# Shaping a minibinder against a BLUF domain-containing protein

The target is a BLUF domain-containing protein from Caulobacteraceae, possibly a single domain of it: MLYRVVFVSEMIGGANNTTQSLAEILGASERNNRRDEIGSAMLFHEGEAAQVIEGARADLDRLMSRLWKDPRHHNIRVLDDRPVMQRRMREPARLCALSDRQAADILRGRRLSDLSSAGLEKLLSCEHVRMAA

The starting minibinder has 67 residues: QKYKIPIDEKDILSEQPLELNGEKLVFVAYRAKDKKGRWHNVVAAIDEKTGDLKYEISYLNDDDPNQ

Modelled complex:
């Protein structure tokens, strides 16, 4: 049975991730999630990370246990954890991004942690990224 | 050929464009062998316009449990 988990966290050391930090996160996620058949998407904004992960119960639980121990993630809050009928997160480590205009229009001064799980899940579908230049 | 990295396109696992701090990058995940014949998973951050490599990191395929 597939599950989908939506969570937010704070990044240690503040706001902007460097190219190096993103490459390191992608490298670890691509390898581990591909091995475990976990679909994952993530978004970074103003010192927060929002993520959706999707896979088998045991595999997601192991991933969350590793994230709790990861010094790069702080104050992890699970916003939703439910069974799903159809896989939506097909890539092991998809990066989503908001341009400054998209952030202004969608977030309107709110933090990622202020959004509902449904709102975050829609952002993490990455549809807006593919439409924006 | 498309990117200034030492692999064929057939070994590419994913390509993800991302704009970060005004820079347009492509994060390319691929597999490569080291000199001892061991497979590594590699992520390269590449300038989308020039194809220049900005940063690269590799993990031995079987031995890194962390994210």
């Amino acid at each position: 049975m597939l599950y989908r988990v939506v969570f937010v966290s704070e990044m240690i050391g503040g706001a902007n991730n460097t190219t190096q930090s993103l490459a390191e996160i992608l490298g670890a996620s691509e390898r581990n999630n591909r091995r475990d058949e976990i679909g994952s998407a993530m978004l970074f904004h103003e010192g927060e990370a929002a993520q959706v992960i999707e896979g088998a119960r045991a595999d997601l639980d192991r991933l969350m246990s590793r994230l709790w121990k990861d010094p790069r993630h702080h104050n992890i809050r699970v916003l939703d954890d439910r069974p799903v009928m159809q896989r939506r997160m097909r890539e092991p480590a998809r990066l989503c991004a908001l341009s400054d205009r998209q952030a202004a229009d969608i977030l309107r001064g709110r933090r990622l942690s202020d959004l509902s799980s449904a709102g975050l899940e829609k952002l993490l579908s990455c549809e807006h990224v593919r439409m924006a230049a | 050929q498309k990117y200034k990295i030492p692999i064929d396109e057939k070994d590419i696992l994913s390509e993800q464009p991302l704009e970060l701090n005004g820079e347009k990058l492509v994060f390319v995940a691929y597999r490569a062998k080291d000199k001892k014949g061991r497979w590594h998973n590699v992520v390269a951050a590449i300038d989308e316009k020039t194809g220049d490599l900005k940063y690269e990191i590799s993990y031995l395929n079987d031995d890194d449990p962390n994210q």

The binder lays four strands across a helical stretch of the target. Target Leu22, Ala23, Leu26 and Gly27 form a nonpolar center, bordered by polar Thr19, Gln20, Glu24, Glu30 and Arg31. Beside it runs a target loop from Ala93 to Ala97.

All structures and binding effects here are computed, and none has been tested by experiment. Each design mutates the parent sequence, meaning the best one so far.

## 1. Asn21His/Asn41Glu

Binder Asn21 grazes target Asn17, and binder Asn41 rests on target Arg31. What happens when they become histidine and glutamate?

Predicted affinity is lower. Glutamate might seem a natural partner for arginine, but the variant has no reliable modeled pose, so contacts cannot explain the loss.

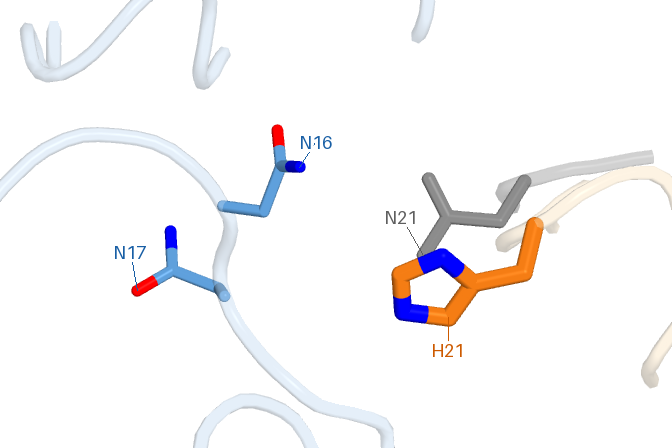
Asn21His laid onto the parent's pose near target Asn16 and Asn17, with the old side chain gray, the new one orange and target residues blue. Here and below, any dashes link polar atoms that lie close in one sampled model; the description keeps to bonds found in a majority of the models.

## 2. Ile57Ala

On the binder's fourth strand, Ile57 lies against target Ala23 and Glu24. How does alanine compare?

Predicted affinity is about the same, and the parent sequence stays. Ala57 still touches target Glu24. Small shifts elsewhere, including binder Tyr59 meeting target Ala28, may offset the lost bulk.

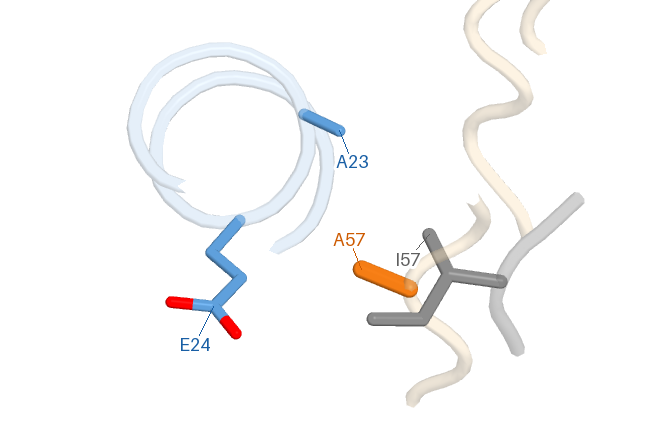
Ile57Ala beside target Ala23 and Glu24.

## 3. Leu20Tyr/Tyr59Asp

Binder Leu20 touches target Leu22, while binder Tyr59 covers target Gly27 and hydrogen-bonds to the backbone of target Glu24. What do tyrosine at 20 and aspartate at 59 do?

The pair gives lower predicted affinity, and its placement on the target is uncertain. Aspartate may be repelled by target Glu24, though either mutation could be responsible.

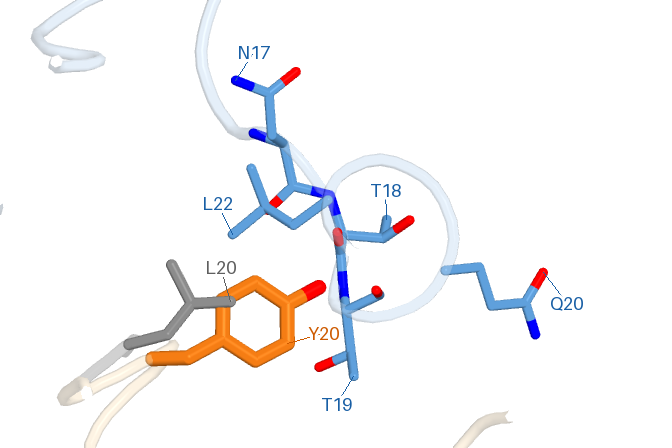
Leu20Tyr overlaid on the parent's pose, with target Asn17, Thr18, Thr19, Gln20 and Leu22.

## 4. Leu20Thr/Asp62Tyr

What if binder Leu20, against target Leu22, becomes threonine, while Asp62, a binder loop residue just brushing target Arg31, becomes tyrosine?

Predicted affinity is lower, with no dependable pose to inspect. Losing nonpolar surface or a negative charge near arginine could each matter, but both explanations are guesses.

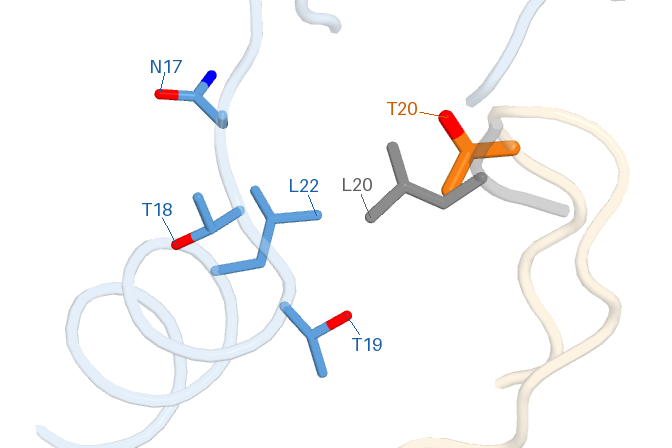
Leu20Thr overlaid on the parent's pose, near target Asn17, Thr18, Thr19 and Leu22.

## 5. Tyr55Ala

Tyr55, on the binder's fourth strand, contacts target Gln20 and Ala23 and hydrogen-bonds to target Glu24. What follows from trimming it to alanine?

Predicted affinity is higher, and this becomes the parent sequence. Ala55 sits against target Thr19 and Gln20. The backbone of binder Glu56 gains a hydrogen bond to target Gln20, and binder Leu18 reaches target Leu95. Removing the ring probably lets the strand settle closer to the helix.

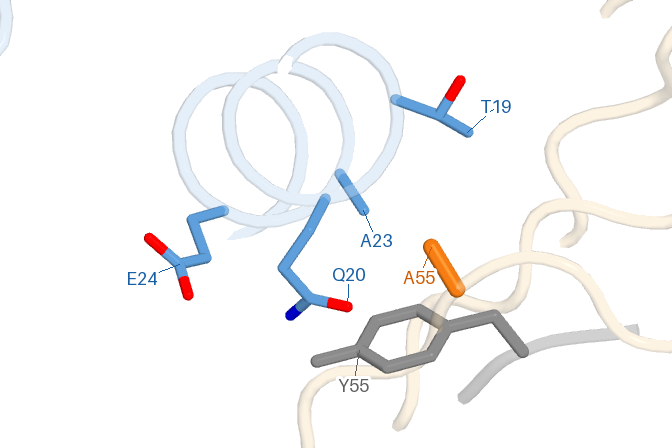
Tyr55Ala with target Thr19, Gln20, Ala23 and Glu24.

## 6. Asn41Thr

In the new parent sequence, Asn41 on the third strand makes no lasting contact with the target. How does threonine fare there?

Predicted affinity is much higher, so Asn41Thr is carried forward. Thr41 nestles against target Glu30 and Arg31, and binder Tyr59 adds packing against target Glu24. Threonine's branched side chain favors strands, and it plausibly fits against the carbon-rich stems of those charged residues.

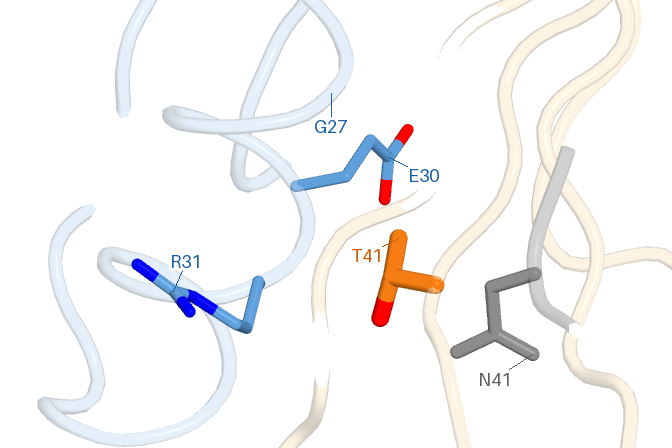
Asn41Thr facing target Gly27, Glu30 and Arg31.

## 7. Asn21Lys

Binder loop residue Asn21 now hydrogen-bonds to the backbone of target Ala15. What does lysine change?

Predicted affinity barely moves, and the mutation is not kept. Lys21 finds no stable partner, suggesting that this peripheral hydrogen bond contributes little.

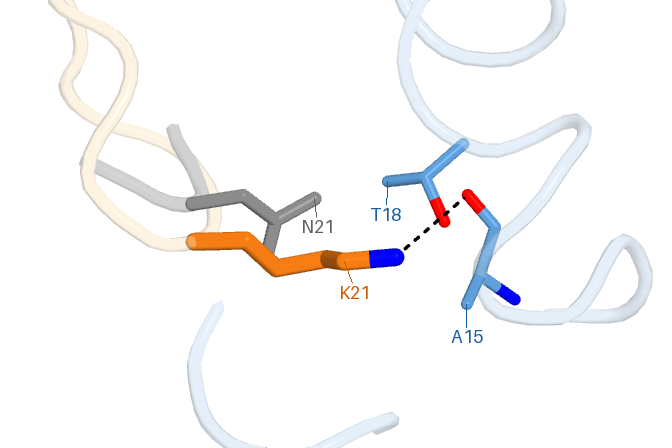
Asn21Lys near target Ala15 and Thr18.

## 8. Leu20Asn/Ala55Ser

Binder Leu20 now only skims target Thr18, Thr19 and Leu22, while binder Ala55 touches target Thr19 and Gln20. How do polar asparagine and serine perform in their places?

This design has lower predicted affinity. Asn20 stays marginal, and Ser55 hydrogen-bonds to target Gln20, but the binder's Glu56 backbone loses its bond to that residue. Binder Leu18 also leaves target Ala97. The new bond may simply displace an existing one, although the mutations' effects cannot be separated.

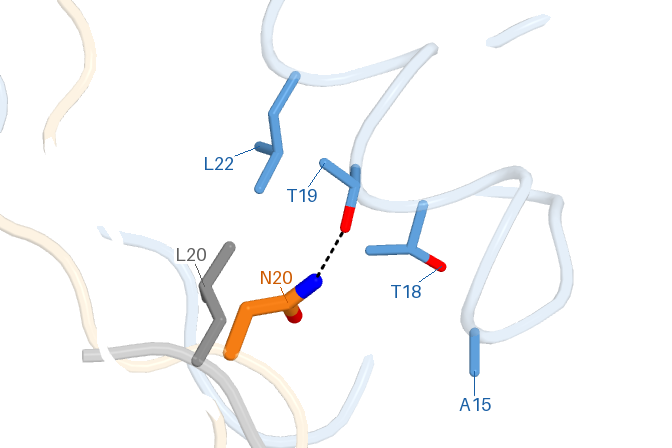
Leu20Asn among target Ala15, Thr18, Thr19 and Leu22.

## 9. Phe27Arg/Ala45Leu

Phe27, on the binder's second strand, sits among target Leu22, Ala23, Leu26 and Leu95. Ala45, on its third, hardly reaches target Thr19. What comes of arginine at 27 and leucine at 45?

Predicted affinity is far lower. Arg27 retains contact with target Leu26 and bonds to the backbone of target Ala93, which loses its bond to binder Gln16. Leu45 meets target Thr19, Leu22 and Ala23. Placing a charge in a nonpolar patch is a likely cost, though Leu45 may contribute.

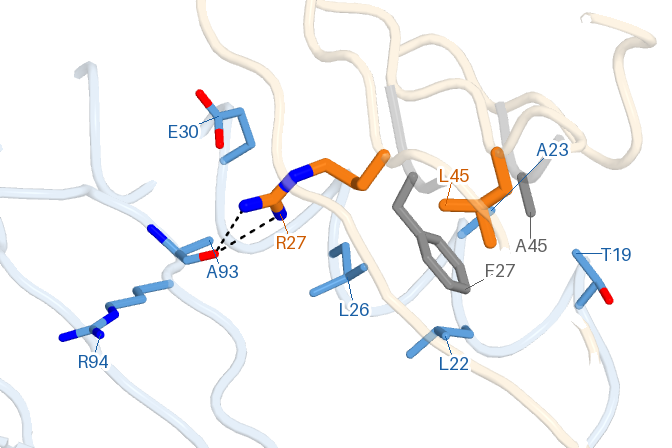
Phe27Arg/Ala45Leu with target Thr19, Leu22, Ala23, Leu26, Glu30, Ala93 and Arg94.

## 10. Pro65Asp

Near the binder's C-terminus, Pro65 lightly touches target Arg35. What is the effect of aspartate here?

Predicted affinity is essentially unchanged, and proline stays. Asp65 forms salt bridges with target Arg31 and Arg35 and a hydrogen bond to target Asn32. Such polar contacts may only repay the cost of shedding water and ordering a loop.

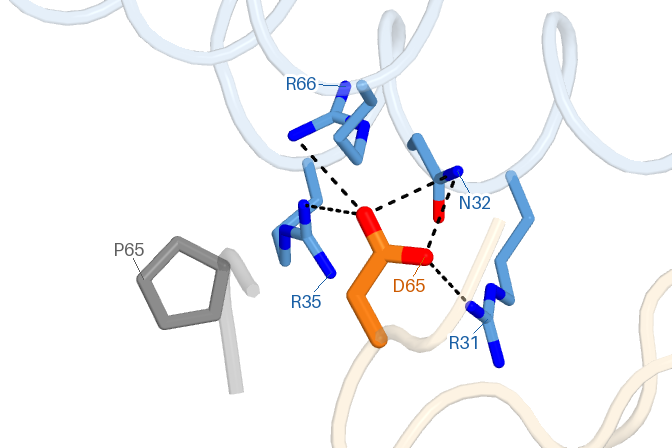
Pro65Asp, with the old binder laid onto the new pose, beside target Arg31, Asn32, Arg35 and Arg66.

## 11. Glu56Leu

Glu56, on the binder's fourth strand, hydrogen-bonds through its backbone to target Gln20. Does switching to leucine matter?

Predicted affinity holds about level, leaving the parent sequence in place. Leu56 makes the same backbone bond, which probably explains the tolerance for such a different side chain.

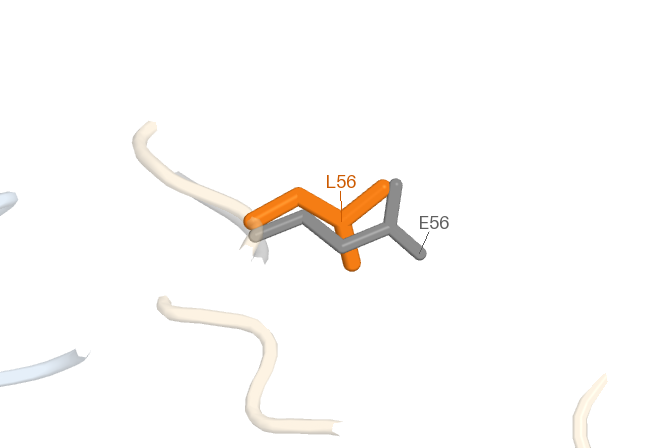
Glu56Leu, with no target residue close enough to be drawn.

## 12. Phe27Thr

What happens when binder Phe27, in contact with target Leu22, Ala23, Leu26 and Leu95, changes to threonine on its own?

The result is much lower predicted affinity. Of those target residues, Thr27 reaches only Leu26, and binder Leu18 shifts from target Ala97 to Leu22. This single mutation suggests that the large ring is needed to fill the space between the target's helix and loop.

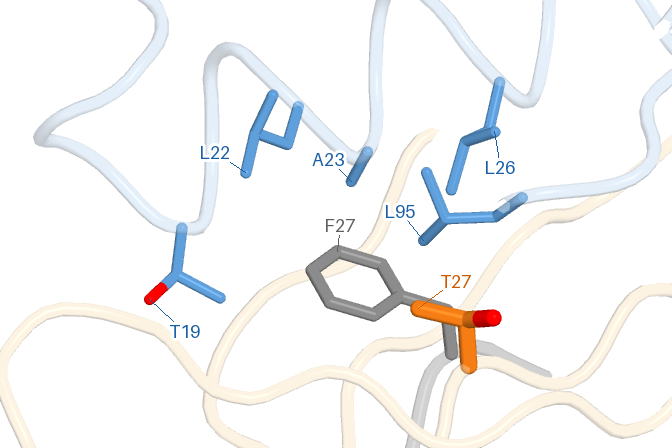
Phe27Thr amid target Thr19, Leu22, Ala23, Leu26 and Leu95.

## 13. Asn21Lys/Ile57Ala

Binder Asn21 bonds to the backbone of target Ala15, and binder Ile57 leans on target Ala23 and Glu24. How do lysine and alanine behave together?

Predicted affinity is similar to the parent's, and neither is adopted. Lys21 gives up the hydrogen bond, while Ala57 keeps both neighbors. Neither original side chain appears essential.

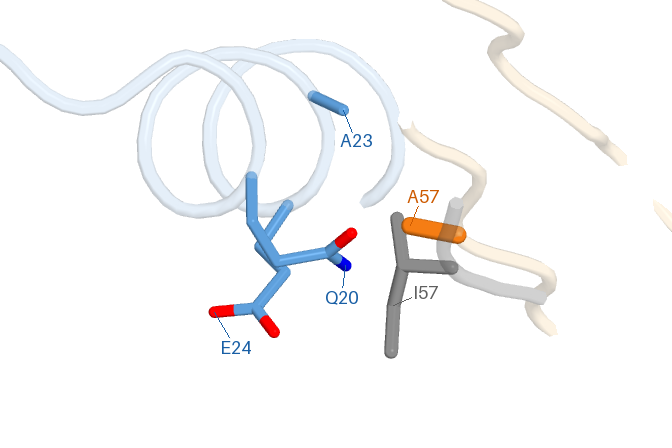
Ile57Ala next to target Gln20, Ala23 and Glu24.

## 14. Thr41Trp/Leu60Ser

Binder Thr41 contacts target Glu30 and Arg31, and the backbone of binder Leu60 bonds to that same arginine. What do tryptophan at 41 and serine at 60 bring?

They bring far lower predicted affinity. Trp41 keeps threonine's partners and adds target Arg34, and Ser60 preserves the backbone bond, but binder Tyr59 loses its packing against target Glu24. Tryptophan may be too bulky, or serine may weaken the fourth strand.

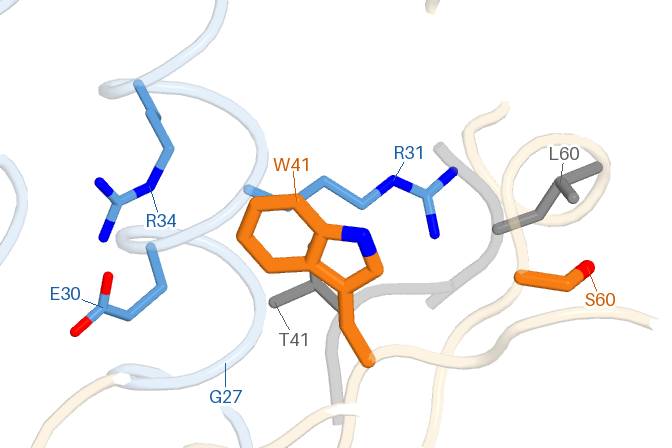
Thr41Trp/Leu60Ser with target Gly27, Glu30, Arg31 and Arg34.

## 15. Leu18Ala/Ala45Leu

Leu18, on the binder's first strand, rests on target Ala97, while binder Ala45 grazes target Thr19. What if they trade side chains?

Predicted affinity comes out lower. Ala18 scarcely reaches target Leu95, and Leu45 covers target Thr19, Leu22 and Ala23. Meanwhile, binder Phe27 loses contact with target Leu22, Ala23 and Leu95. Leu45 may crowd the ring, or shortening residue 18 may remove its support.

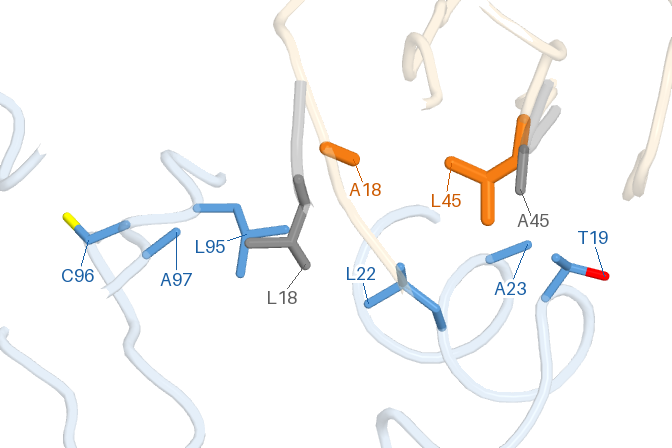
Leu18Ala/Ala45Leu with target Thr19, Leu22, Ala23, Leu95, Cys96 and Ala97.

## 16. Glu9Pro/Leu18Tyr

Binder loop residue Glu9 has no consistent target partner, and binder Leu18 touches target Ala97. How does the design fare with proline at 9 and tyrosine at 18?

Predicted affinity is higher, and both mutations are kept. Tyr18 spans target Leu22, Leu95 and Ala97, while Pro9 still lacks a partner. Binder Leu20 and Asn21 gain contacts with target Asn17, though binder Tyr59 loses packing against target Glu24. The new ring plausibly bridges helix and loop, but proline could also help by stiffening the binder.

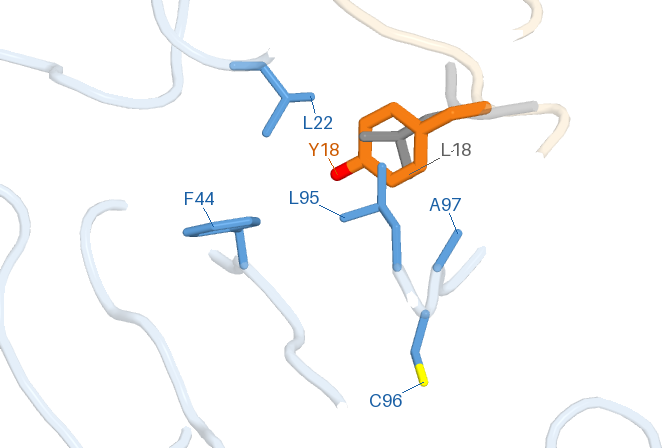
Leu18Tyr with target Leu22, Phe44, Leu95, Cys96 and Ala97.

## The resulting binder

Design 16 is the best overall, carrying Glu9Pro/Leu18Tyr/Asn41Thr/Tyr55Ala. Its predicted affinity is much higher than that of the start, and its interface is modeled with confidence.

Its sequence is: QKYKIPIDPKDILSEQPYELNGEKLVFVAYRAKDKKGRWHTVVAAIDEKTGDLKAEISYLNDDDPNQ

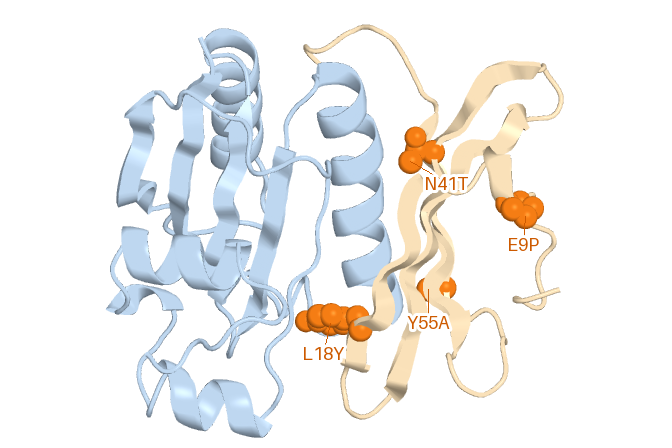
The whole final complex, with the target pale blue, the binder pale orange and side chains that differ from the start as orange spheres.

## What this target wants

The predictions favor aromatic side chains between the target's helix and loop. Binder Phe27 has the clearest support, while the evidence for Tyr18 is shared with Pro9. Along the helix they favor compact binder residues: threonine at 41, against target Glu30 and Arg31, and alanine at 55, against target Thr19 and Gln20.

In the modeled interface, binder Val43 and Tyr59 also cover target Gly27, and binder Gln16 hydrogen-bonds to the target loop's backbone, though none is varied alone. Binder positions 21, 56, 57 and 65 tolerate the single mutations tried, and extra salt bridges at 65 bring no predicted gain.

The predictions argue against replacing the binder's ring at 27 with a small polar residue. On the less direct evidence of paired mutations, they also disfavor arginine at 27, tryptophan or glutamate at 41, leucine at 45, aspartate at 59 and more polar replacements for Leu20.